Side-chain replacements in a nanobody modelled against aspartate kinase

The target was aspartate kinase, possibly a single domain of it, with the sequence: MAPRVKLRLLDGAYGVARLHADASIPAWADGAGFLSISRTDDELSVVCRQERIPDDVQSDIGWNCLKLQGPFAFDETGIVLSVIEPLSTNDIGIFVVSTFDGDHLLVKSKDLEKTSELLADAGHSLV

The starting nanobody, numbered sequentially rather than by an antibody convention, was: EVQLVESGGGLVQAGGSLRLSCVASGITDDPWYTAWYRQPPGNERDWVATISDSSTAYADSVKGRFTVSRDNAKNTLYLQMNSLEPEDTATYYCWDVFHIIWGQGTLVTVSS

Predicted structure:
């Protein structure tokens, strides 16, 4: 049986901010909702509620965040694939952030209706 | 069962304003994630605006001219449309993300 995932639509809109790789982690990043901070040799990347991102910081805004609800058995494969494949094959731009407890899927607000329909057609649901 | 009913459409001259309403019935869930879409004659349905409990989002073509709001006590979503242009001519629909349903639509015609 194909995976059937419940995805919780988090309230609010999200953005992805780019800072220099050697920047200090900004205090404005911390707050309610989903927060992801990744540092590479090239950048410090922050995903958070978009209203916290200062106007003078380079960012891409207008994202909705969908949390893939667990629990998932450790030996279940294809959970993330089952969610993202119907979106990718229909040209929906997404990105995914994996954490210890699961995954968060981000889609543009303009694509949320089509995302909902594609996920429902694949047997998933938004909660 | 959940139903969405749009109203407030009509004929308006360019530069004018209209306020659309979408009344939801049968919704027992809170919060709402709802949106306005529009379908111009002979074209695909386009996203206009989305509203959640804490944020709104707008298509670039309507930003600054349209405002979405809602009254949760009346289960009603509103779209205030100002500075209307002939390109805004379309059937306007509301849509509910959690129930994945559309309203019947309300026609807006903007004359030059």
């Amino acid at each position: 049986m194909a995976p059937r995932v419940k995805l919780r639509l988090l309230d609010g809109a999200y953005g992805v901010a780019r800072l220099h790789a050697d920047a200090s982690i900004p205090a404005w990043a911390d707050g309610a909702g989903f927060l992801s901070i990744s540092r590479t040799d090239d950048e410090l990347s922050v995903v958070c509620r978009q209203e916290r991102i200062p106007d003078d910081v380079q960012s891409d805004i207008g994202w909705n965040c969908l949390k893939l609800q667990g629990p998932f058995a450790f030996d279940e494969t294809g959970i993330v694939l089952s969610v993202i494949e119907p979106l990718s094959t229909n040209d929906i731009g997404i990105f995914v952030v994996s954490t210890f407890d699961g995954d968060h899927l981000l889609v543009k607000s303009k694509d949320l209706e089509k995302t909902s329909e594609l996920l429902a057609d694949a047997g998933h649901s938004l909660v | 069962e959940v139903q969405l009913v749009e109203s407030g459409g009509g004929l308006v001259q360019a530069g004018g304003s209209l306020r659309l309403s979408c009344v939801a019935s049968g919704i027992t869930d809170d919060p709402w994630y709802t949106a306005w879409y529009r379908q111009p004659p002979g074209n695909e349905r386009d996203w206009v605006a989305t509203i959640s409990d804490s944020s709104t989002a707008y298509a670039d073509s309507v930003k600054g001219r349209f405002t979405v709001s809602r009254d949760n006590a009346k289960n009603t979503l509103y779209l205030q449309m100002n500075s209307l242009e002939p390109e805004d001519t379309a059937t306007y629909y509301c849509w509910d993300v959690f129930h994945i349903i559309w309203g019947q639509g309300t026609l807006v015609t903007v004359s030059s």

All structures and effects on binding described here came from computation, not from experiment.

(1) The replacement S52K, in CDR2, was predicted to be harmful. The binder's Ser52 had formed a hydrogen bond with Asp11 in a target loop, whereas the lysine variant could not be placed on the target with confidence. Although a positive charge beside an aspartate might seem attractive, the long side chain probably did not fit where the serine had. The starting design remained the incumbent, the best design so far.

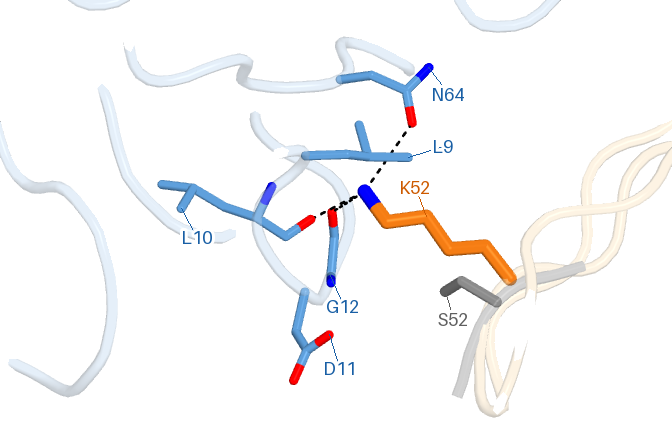
S52K near target Leu9, Asp11 and Gly12, with the old side chain in gray, the new one in orange and target residues in blue. The close-ups each come from a single predicted structure, whose polar contacts are dashed; the description keeps to bonds found in a majority of the models.

(2) With I100M, in CDR3, predicted binding was stronger. The isoleucine had only grazed Ser116, Glu117 and Ala120 on a target helix, while methionine packed against them. Its longer, unbranched side chain presumably reached and followed the helix surface more easily. This variant became the incumbent.

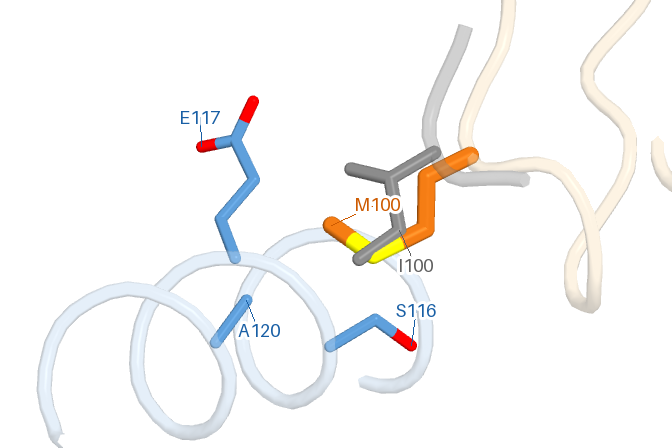
I100M beside target Ser116, Glu117 and Ala120.

(3) P31S, in CDR1, was predicted to be harmless but brought no gain. Neither proline nor serine made steady contact with the target. Elsewhere, the binder's Ser55 stopped packing on target Gly12, at no evident cost. Proline was retained.

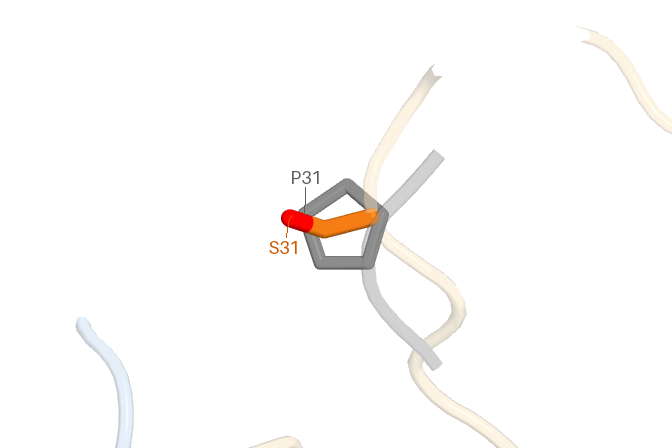
P31S, with no target residue near enough to draw.

(4) Predicted affinity was lower after the CDR2 replacement S55G. The serine had packed on target Gly12 and formed a hydrogen bond with the backbone of Ala13; with glycine, no reliable model of the complex emerged. Removing the side chain and making the backbone more flexible may have loosened the hold of CDR2 on this target loop. The incumbent was unchanged.

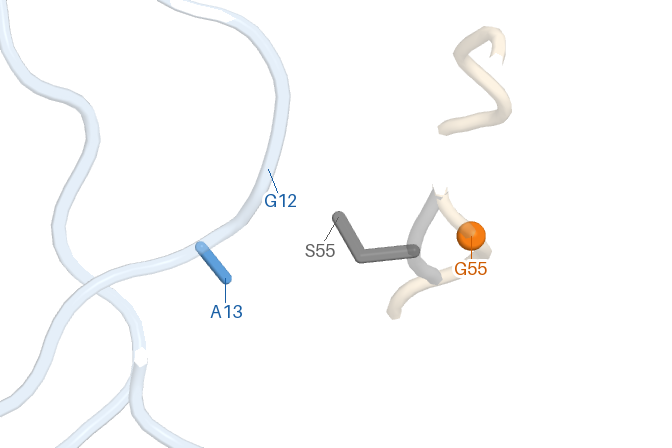
S55G beside target Gly12 and Ala13.

(5) A57V, also in CDR2, was predicted to be strongly advantageous. Alanine had scarcely reached target Ser109, whereas valine packed on both that helix residue and Gly62 in a neighbouring strand. The binder's Pro31 also gained packing on target Asp11, and its Tyr33 on Leu10 and Asp11. A compact, branched side chain appeared to fill a small gap and to help seat CDR1 against the target loop. The variant became the new incumbent.

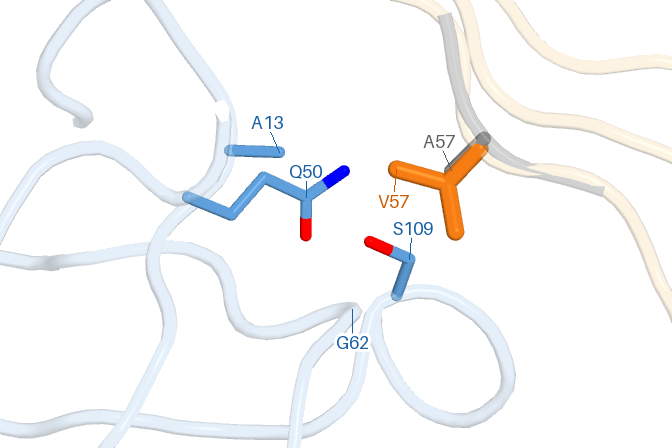
A57V among target Ala13, Gln50, Gly62 and Ser109.

(6) The predicted effect of Y33T, in CDR1, was negative. The tyrosine had packed on target Leu9, Leu10, Asp11 and Leu112, with hydrogen bonds to Asn64 and the backbone of Leu10 and Gly12. Threonine kept only the packing on Leu9. The binder's Val97 gained packing on that leucine, but its Pro31 and Phe98 lost contact with target Asp11 and Leu126, respectively. In this sequence background, the smaller residue apparently gave up more than its neighbours could recover, and tyrosine was kept.

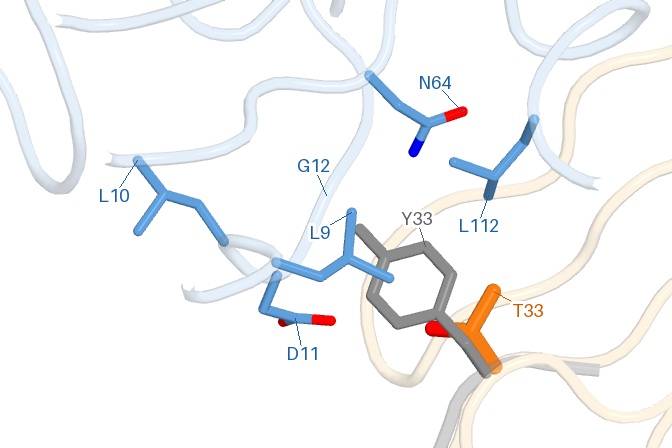
Y33T among target Leu9, Leu10, Asp11, Gly12, Asn64 and Leu112.

(7) T28D, in CDR1, left predicted binding essentially unchanged. Neither residue engaged the target steadily, which probably explains why the added charge mattered little. The binder's Phe98 lost its packing on target Leu126 without an apparent penalty. The replacement was not adopted.

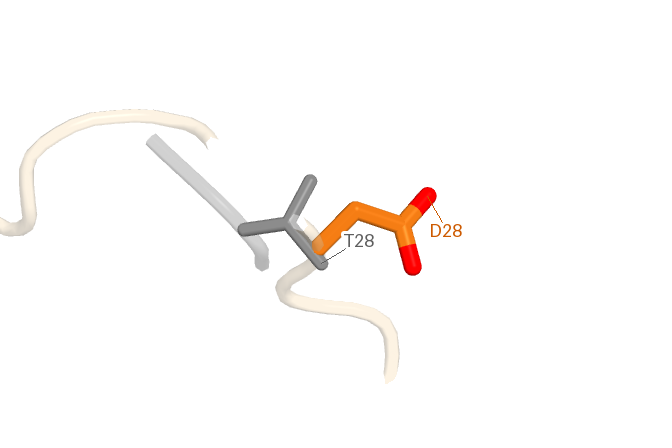
T28D, with no target residue within drawing distance.

(8) The CDR3 replacement F98L was predicted to be tolerated, with no clear benefit. Phenylalanine had packed on Leu9, Leu126 and Val127, a hydrophobic patch on the target's strands. Leucine lost Leu9 but held the rest, suggesting that a nonpolar side chain sufficed here without an aromatic ring. The incumbent kept phenylalanine.

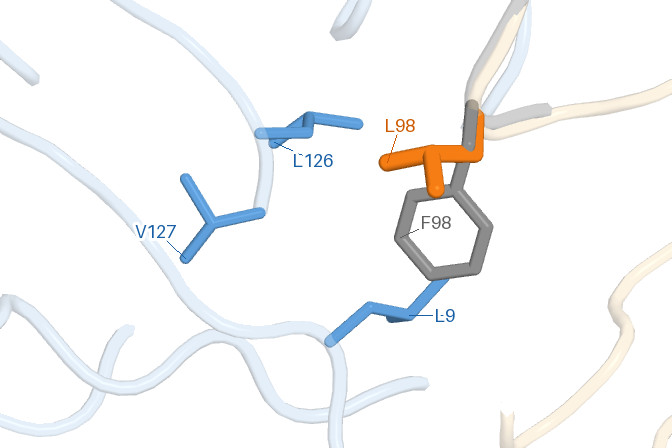
F98L beside target Leu9, Leu126 and Val127.

(9) Together, the CDR2 replacements S52N, S54D and V57Y made predicted binding much weaker. Asn52 kept the serine's hydrogen bond to the backbone of target Gly12 but lost that to Asp11. Ser54 had formed hydrogen bonds with target Asp11 and Arg49, whereas Asp54 made no steady contact. Tyr57 still packed on target Ser109 but exchanged Gly62 for Ala13. Although the binder's Asp53 gained packing on target Asp11, its Pro31 lost that contact and its Tyr33 disengaged from target Leu10. The fit along the target loop seemed broadly disturbed, but no single replacement could be blamed. The variant was discarded.

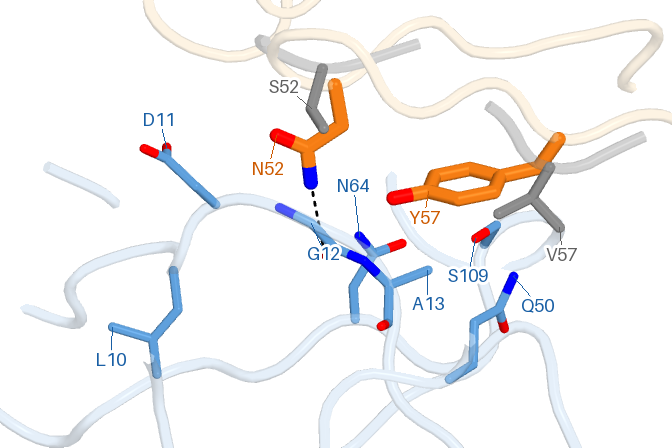
V57Y and S52N near target Asp11, Gly12, Ala13 and Ser109.

(10) For D53E, in CDR2, the predicted effect was neutral. The aspartate had formed a hydrogen bond to target Asp11 through its own backbone, while holding a like charge close to it. Glutamate preserved the bond without the close approach of charges, but the binder's Pro31 lost its packing on Asp11. These changes may have offset each other, and Asp53 stayed.

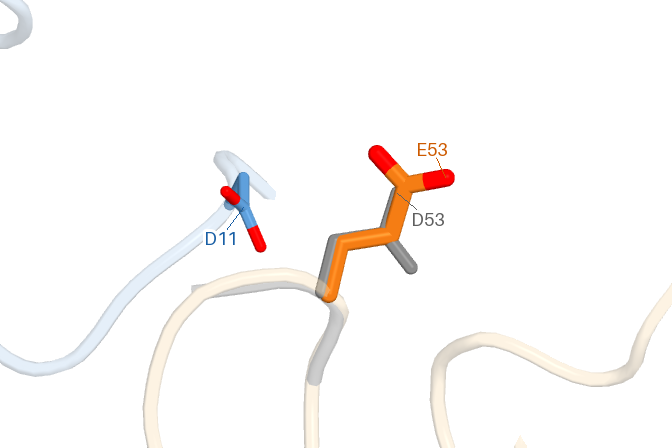
D53E beside target Asp11.

(11) W95K, at the base of CDR3, was predicted to be severely damaging. The tryptophan had packed against Leu112, Glu113 and Ser116 on the target helix, and the lysine variant yielded no trustworthy binding pose. A possible attraction to Glu113 was evidently a poor substitute for a broad, rigid ring covering the helix. The incumbent stood.

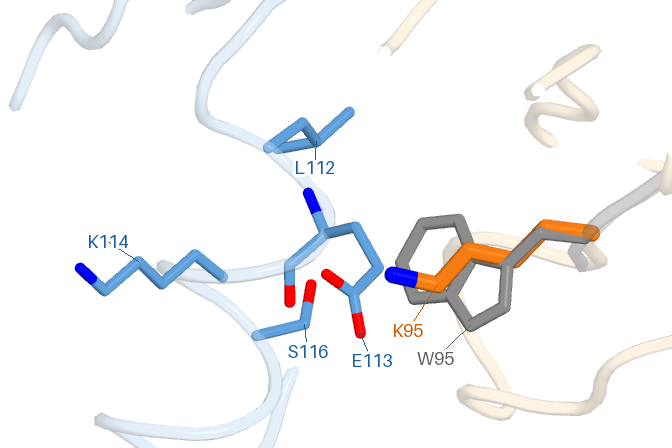
W95K, with the variant laid onto the earlier design's pose, beside target Leu112, Glu113, Lys114 and Ser116.

(12) Y33R, in CDR1, lowered predicted affinity. Of the tyrosine's contacts, arginine kept only the packing on target Leu9 and the hydrogen bond to the Leu10 backbone, and it formed no salt bridge with Asp11. The binder's Pro31 and Ser55 also lost packing on target Asp11 and Ala13, respectively. A flexible, charged chain seemed to suit this partly hydrophobic site less well than the ring, and the variant was set aside.

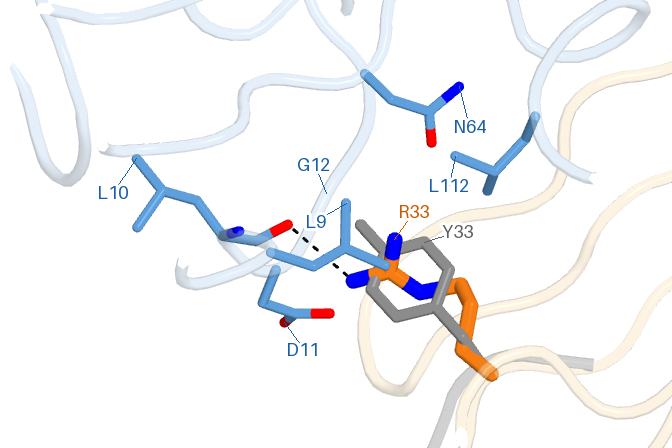
Y33R among target Leu9, Leu10, Asp11, Gly12, Asn64 and Leu112.

(13) Predicted binding was weaker with V57M, in CDR2. Methionine kept valine's packing on target Gly62 and Ser109 and added Ala13, while the binder's Tyr33 and Val97 gained packing on target Asn64 and Leu9, respectively. However, its Ser52 lost the hydrogen bond to the target's Gly12 backbone, and its Pro31 and Phe98 came away from target Asp11 and Leu126. The longer side chain may have overfilled the gap and shifted the binder. Valine was retained.

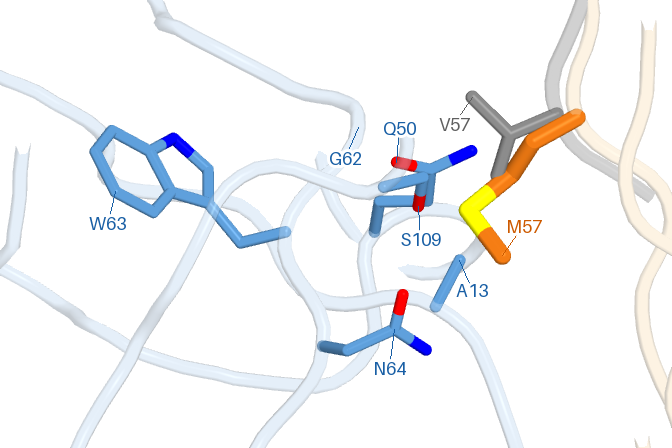
V57M among target Ala13, Gly62, Asn64 and Ser109.

(14) The CDR3 replacement V97L was predicted to be harmful. Valine had lightly touched target Leu9, Leu112, Ser116 and Leu126, and leucine packed more fully on the leucines of that group. At the same time, the binder's Tyr33 lost its packing and hydrogen bond with target Leu10, and its Pro31 left target Asp11. The extra bulk probably improved local packing at the expense of CDR1. The incumbent was kept.

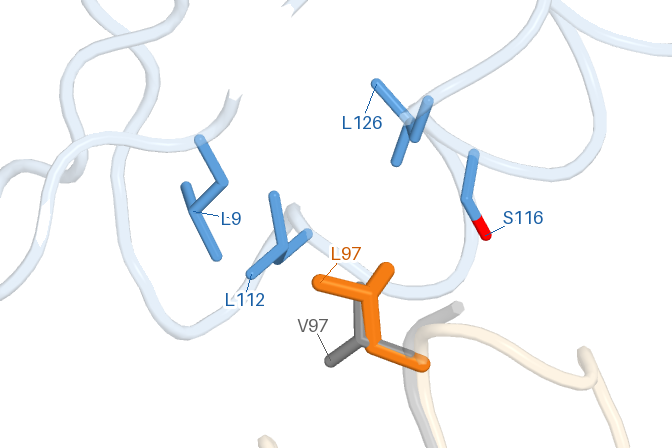
V97L among target Leu9, Leu112, Ser116 and Leu126.

(15) On its own, S54D in CDR2 had a negative predicted effect. The serine's hydrogen bonds to target Asp11 and Arg49 gave way to a salt bridge with Arg49, but the new carboxylate also lay close to that of Asp11. The binder's Tyr33 and Ser55 lost packing on target Leu112 and Ala13, respectively. Repulsion from Asp11 plausibly outweighed the salt bridge, and the replacement was rejected.

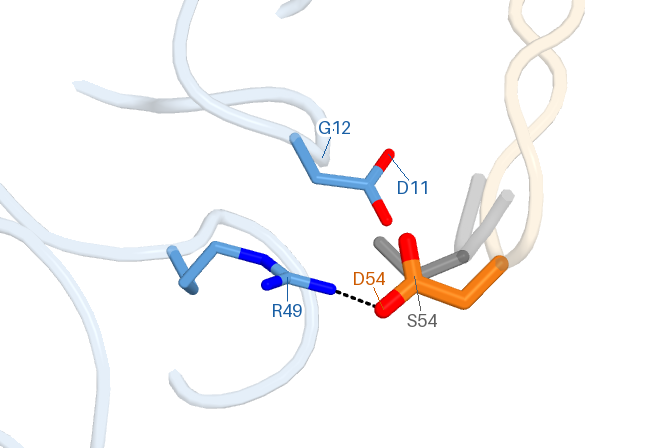
S54D beside target Asp11, Gly12 and Arg49.

(16) Predicted affinity was far lower when S52G and S54L in CDR2 were combined with M100T in CDR3. Gly52 lost the serine's hydrogen bonds to target Asp11 and Gly12, only brushing Asp11. Leu54 kept its backbone hydrogen bond to target Asp11 but replaced the other polar links to Asp11 and Arg49 with packing. Thr100 merely grazed target Ser116, giving up methionine's packing along the helix, and the binder's Tyr33 lost packing on target Leu10. With both loop and helix contacts affected, the loss could not be apportioned. None of these replacements was carried forward.

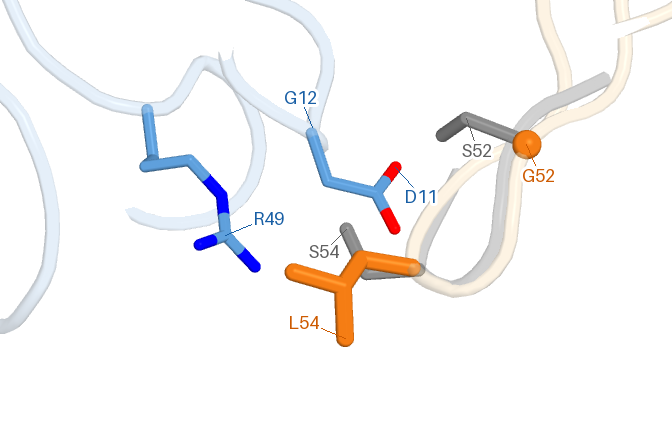
S54L and S52G beside target Asp11, Gly12 and Arg49.

(17) The CDR2 combination T50E, S52G and D53N was predicted to be damaging. Thr50 had only skimmed target Ser109 and Leu112, whereas Glu50 packed on Ser109 and formed hydrogen bonds with it and Asn64. Gly52, however, made no steady contact, and Asn53 lost the backbone hydrogen bond to target Asp11 along with the charge clash. The binder's Pro31 and Tyr33 also lost packing on target Asp11, as did Tyr33 on Leu10. The new polar contacts apparently failed to compensate for a looser hold on the loop, though the individual effects were unresolved. The incumbent remained.

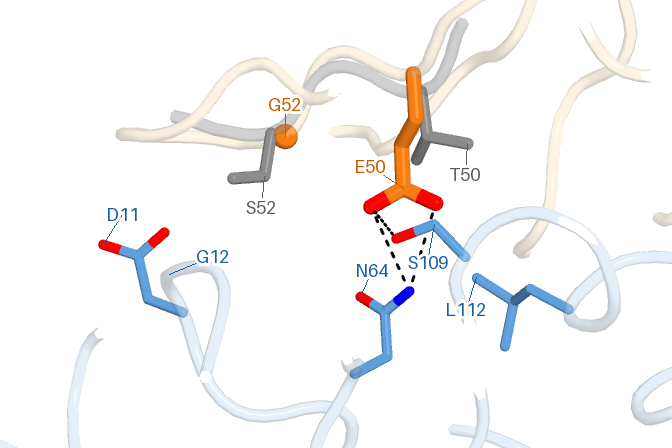
T50E and S52G near target Asp11, Gly12, Asn64 and Ser109.

(18) Combining Y33T in CDR1 with F98L and H99E in CDR3 was predicted to be helpful. Thr33 again kept only Leu9 from the tyrosine's target contacts. Leu98 matched phenylalanine's packing on target Leu9, Leu126 and Val127, and neither histidine nor glutamate at position 99 contacted the target steadily. The binder's Asp53 and Val97 gained packing on target Asp11 and Leu9, respectively. The contacts did not readily explain the gain. Since Y33T alone had been predicted to be harmful, F98L was neutral, and H99E was never tried separately, the credit belonged to the combination, which became the incumbent.

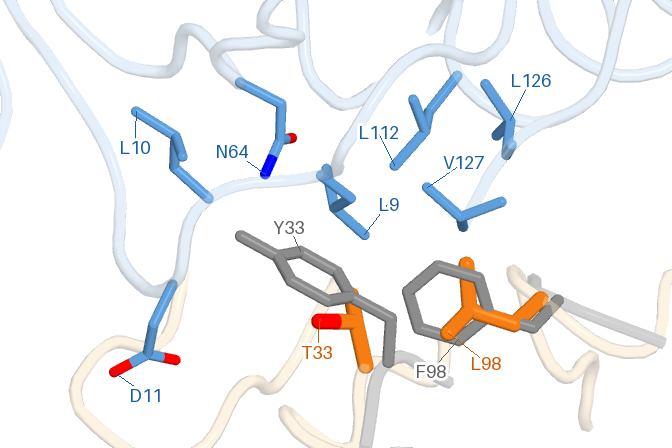
Y33T and F98L near target Leu9, Asp11, Leu126 and Val127.

(19) S54G, in CDR2, made little difference to predicted affinity. Glycine lost the serine's hydrogen bonds to target Asp11 and Arg49 and made only slight contact with Glu51. The binder's Ser52 and Asp53 also lost hydrogen bonds to target Asp11, its Trp95 lost packing on target Ser116, and its Asp30 approached the like charge of Asp11. New packing of binder Pro31 on target Leu9 and binder Thr50 on target Ser109 may have compensated, but the contacts left the outcome largely unexplained. Serine was kept, although it seemed dispensable in this background.

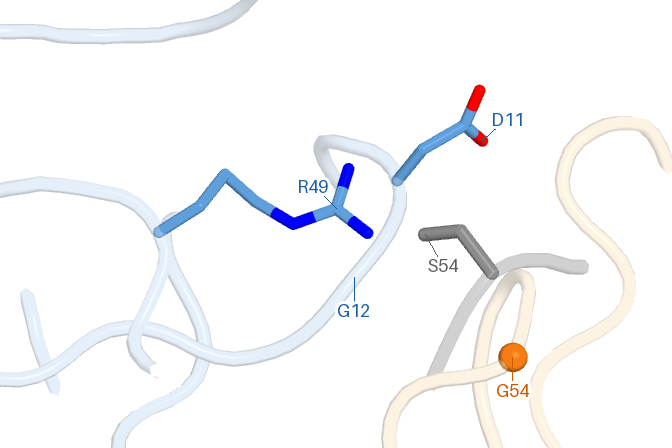
S54G beside target Asp11, Gly12 and Arg49.

The best design overall was variant 18, which carried Y33T, A57V, F98L, H99E and I100M. Its interface was modelled with confidence, and its predicted binding was much stronger than that of the starting nanobody.

Its sequence was: EVQLVESGGGLVQAGGSLRLSCVASGITDDPWTTAWYRQPPGNERDWVATISDSSTVYADSVKGRFTVSRDNAKNTLYLQMNSLEPEDTATYYCWDVLEMIWGQGTLVTVSS

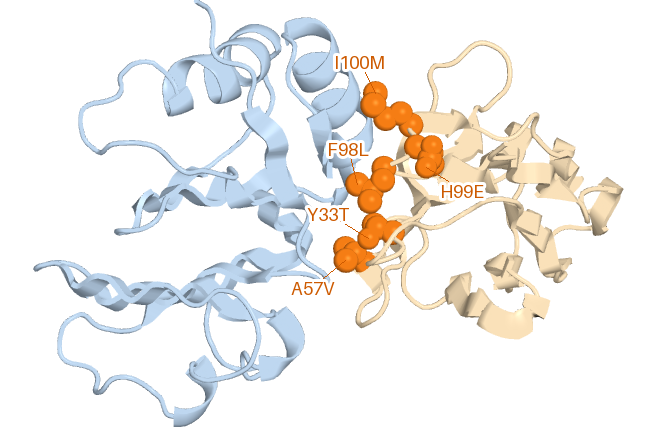
The final complex, with the target in pale blue, the binder in pale orange and side chains that differ from the start as orange spheres.

Along the target helix from Ser109 to Ala120, the predictions favored broad packing: tryptophan at binder position 95 and a long, flexible methionine at 100, alongside the unvaried framework residues Tyr37, Trp47 and Trp102. For the hydrophobic patch of target Leu9, Leu126 and Val127, they favored valine at binder position 97 and leucine or phenylalanine at 98. The gap by target Gly62 and Ser109 was best served by valine at binder position 57, with alanine apparently too small and methionine too long.

At the target loop from Leu10 to Ala13, they favored small hydrogen-bonding serines at binder positions 52 and 55, with serine or glycine at 54 and either acidic residue at 53. Position 33 depended on context: tyrosine was preferred among single replacements, and threonine was favored only in company with Leu98 and Glu99. The predictions argued against lysine at 52 or 95, arginine at 33, glycine at 55 and aspartate at 54, and against extra bulk at 57 or 97 that gained local contacts while unsettling those on the target loop.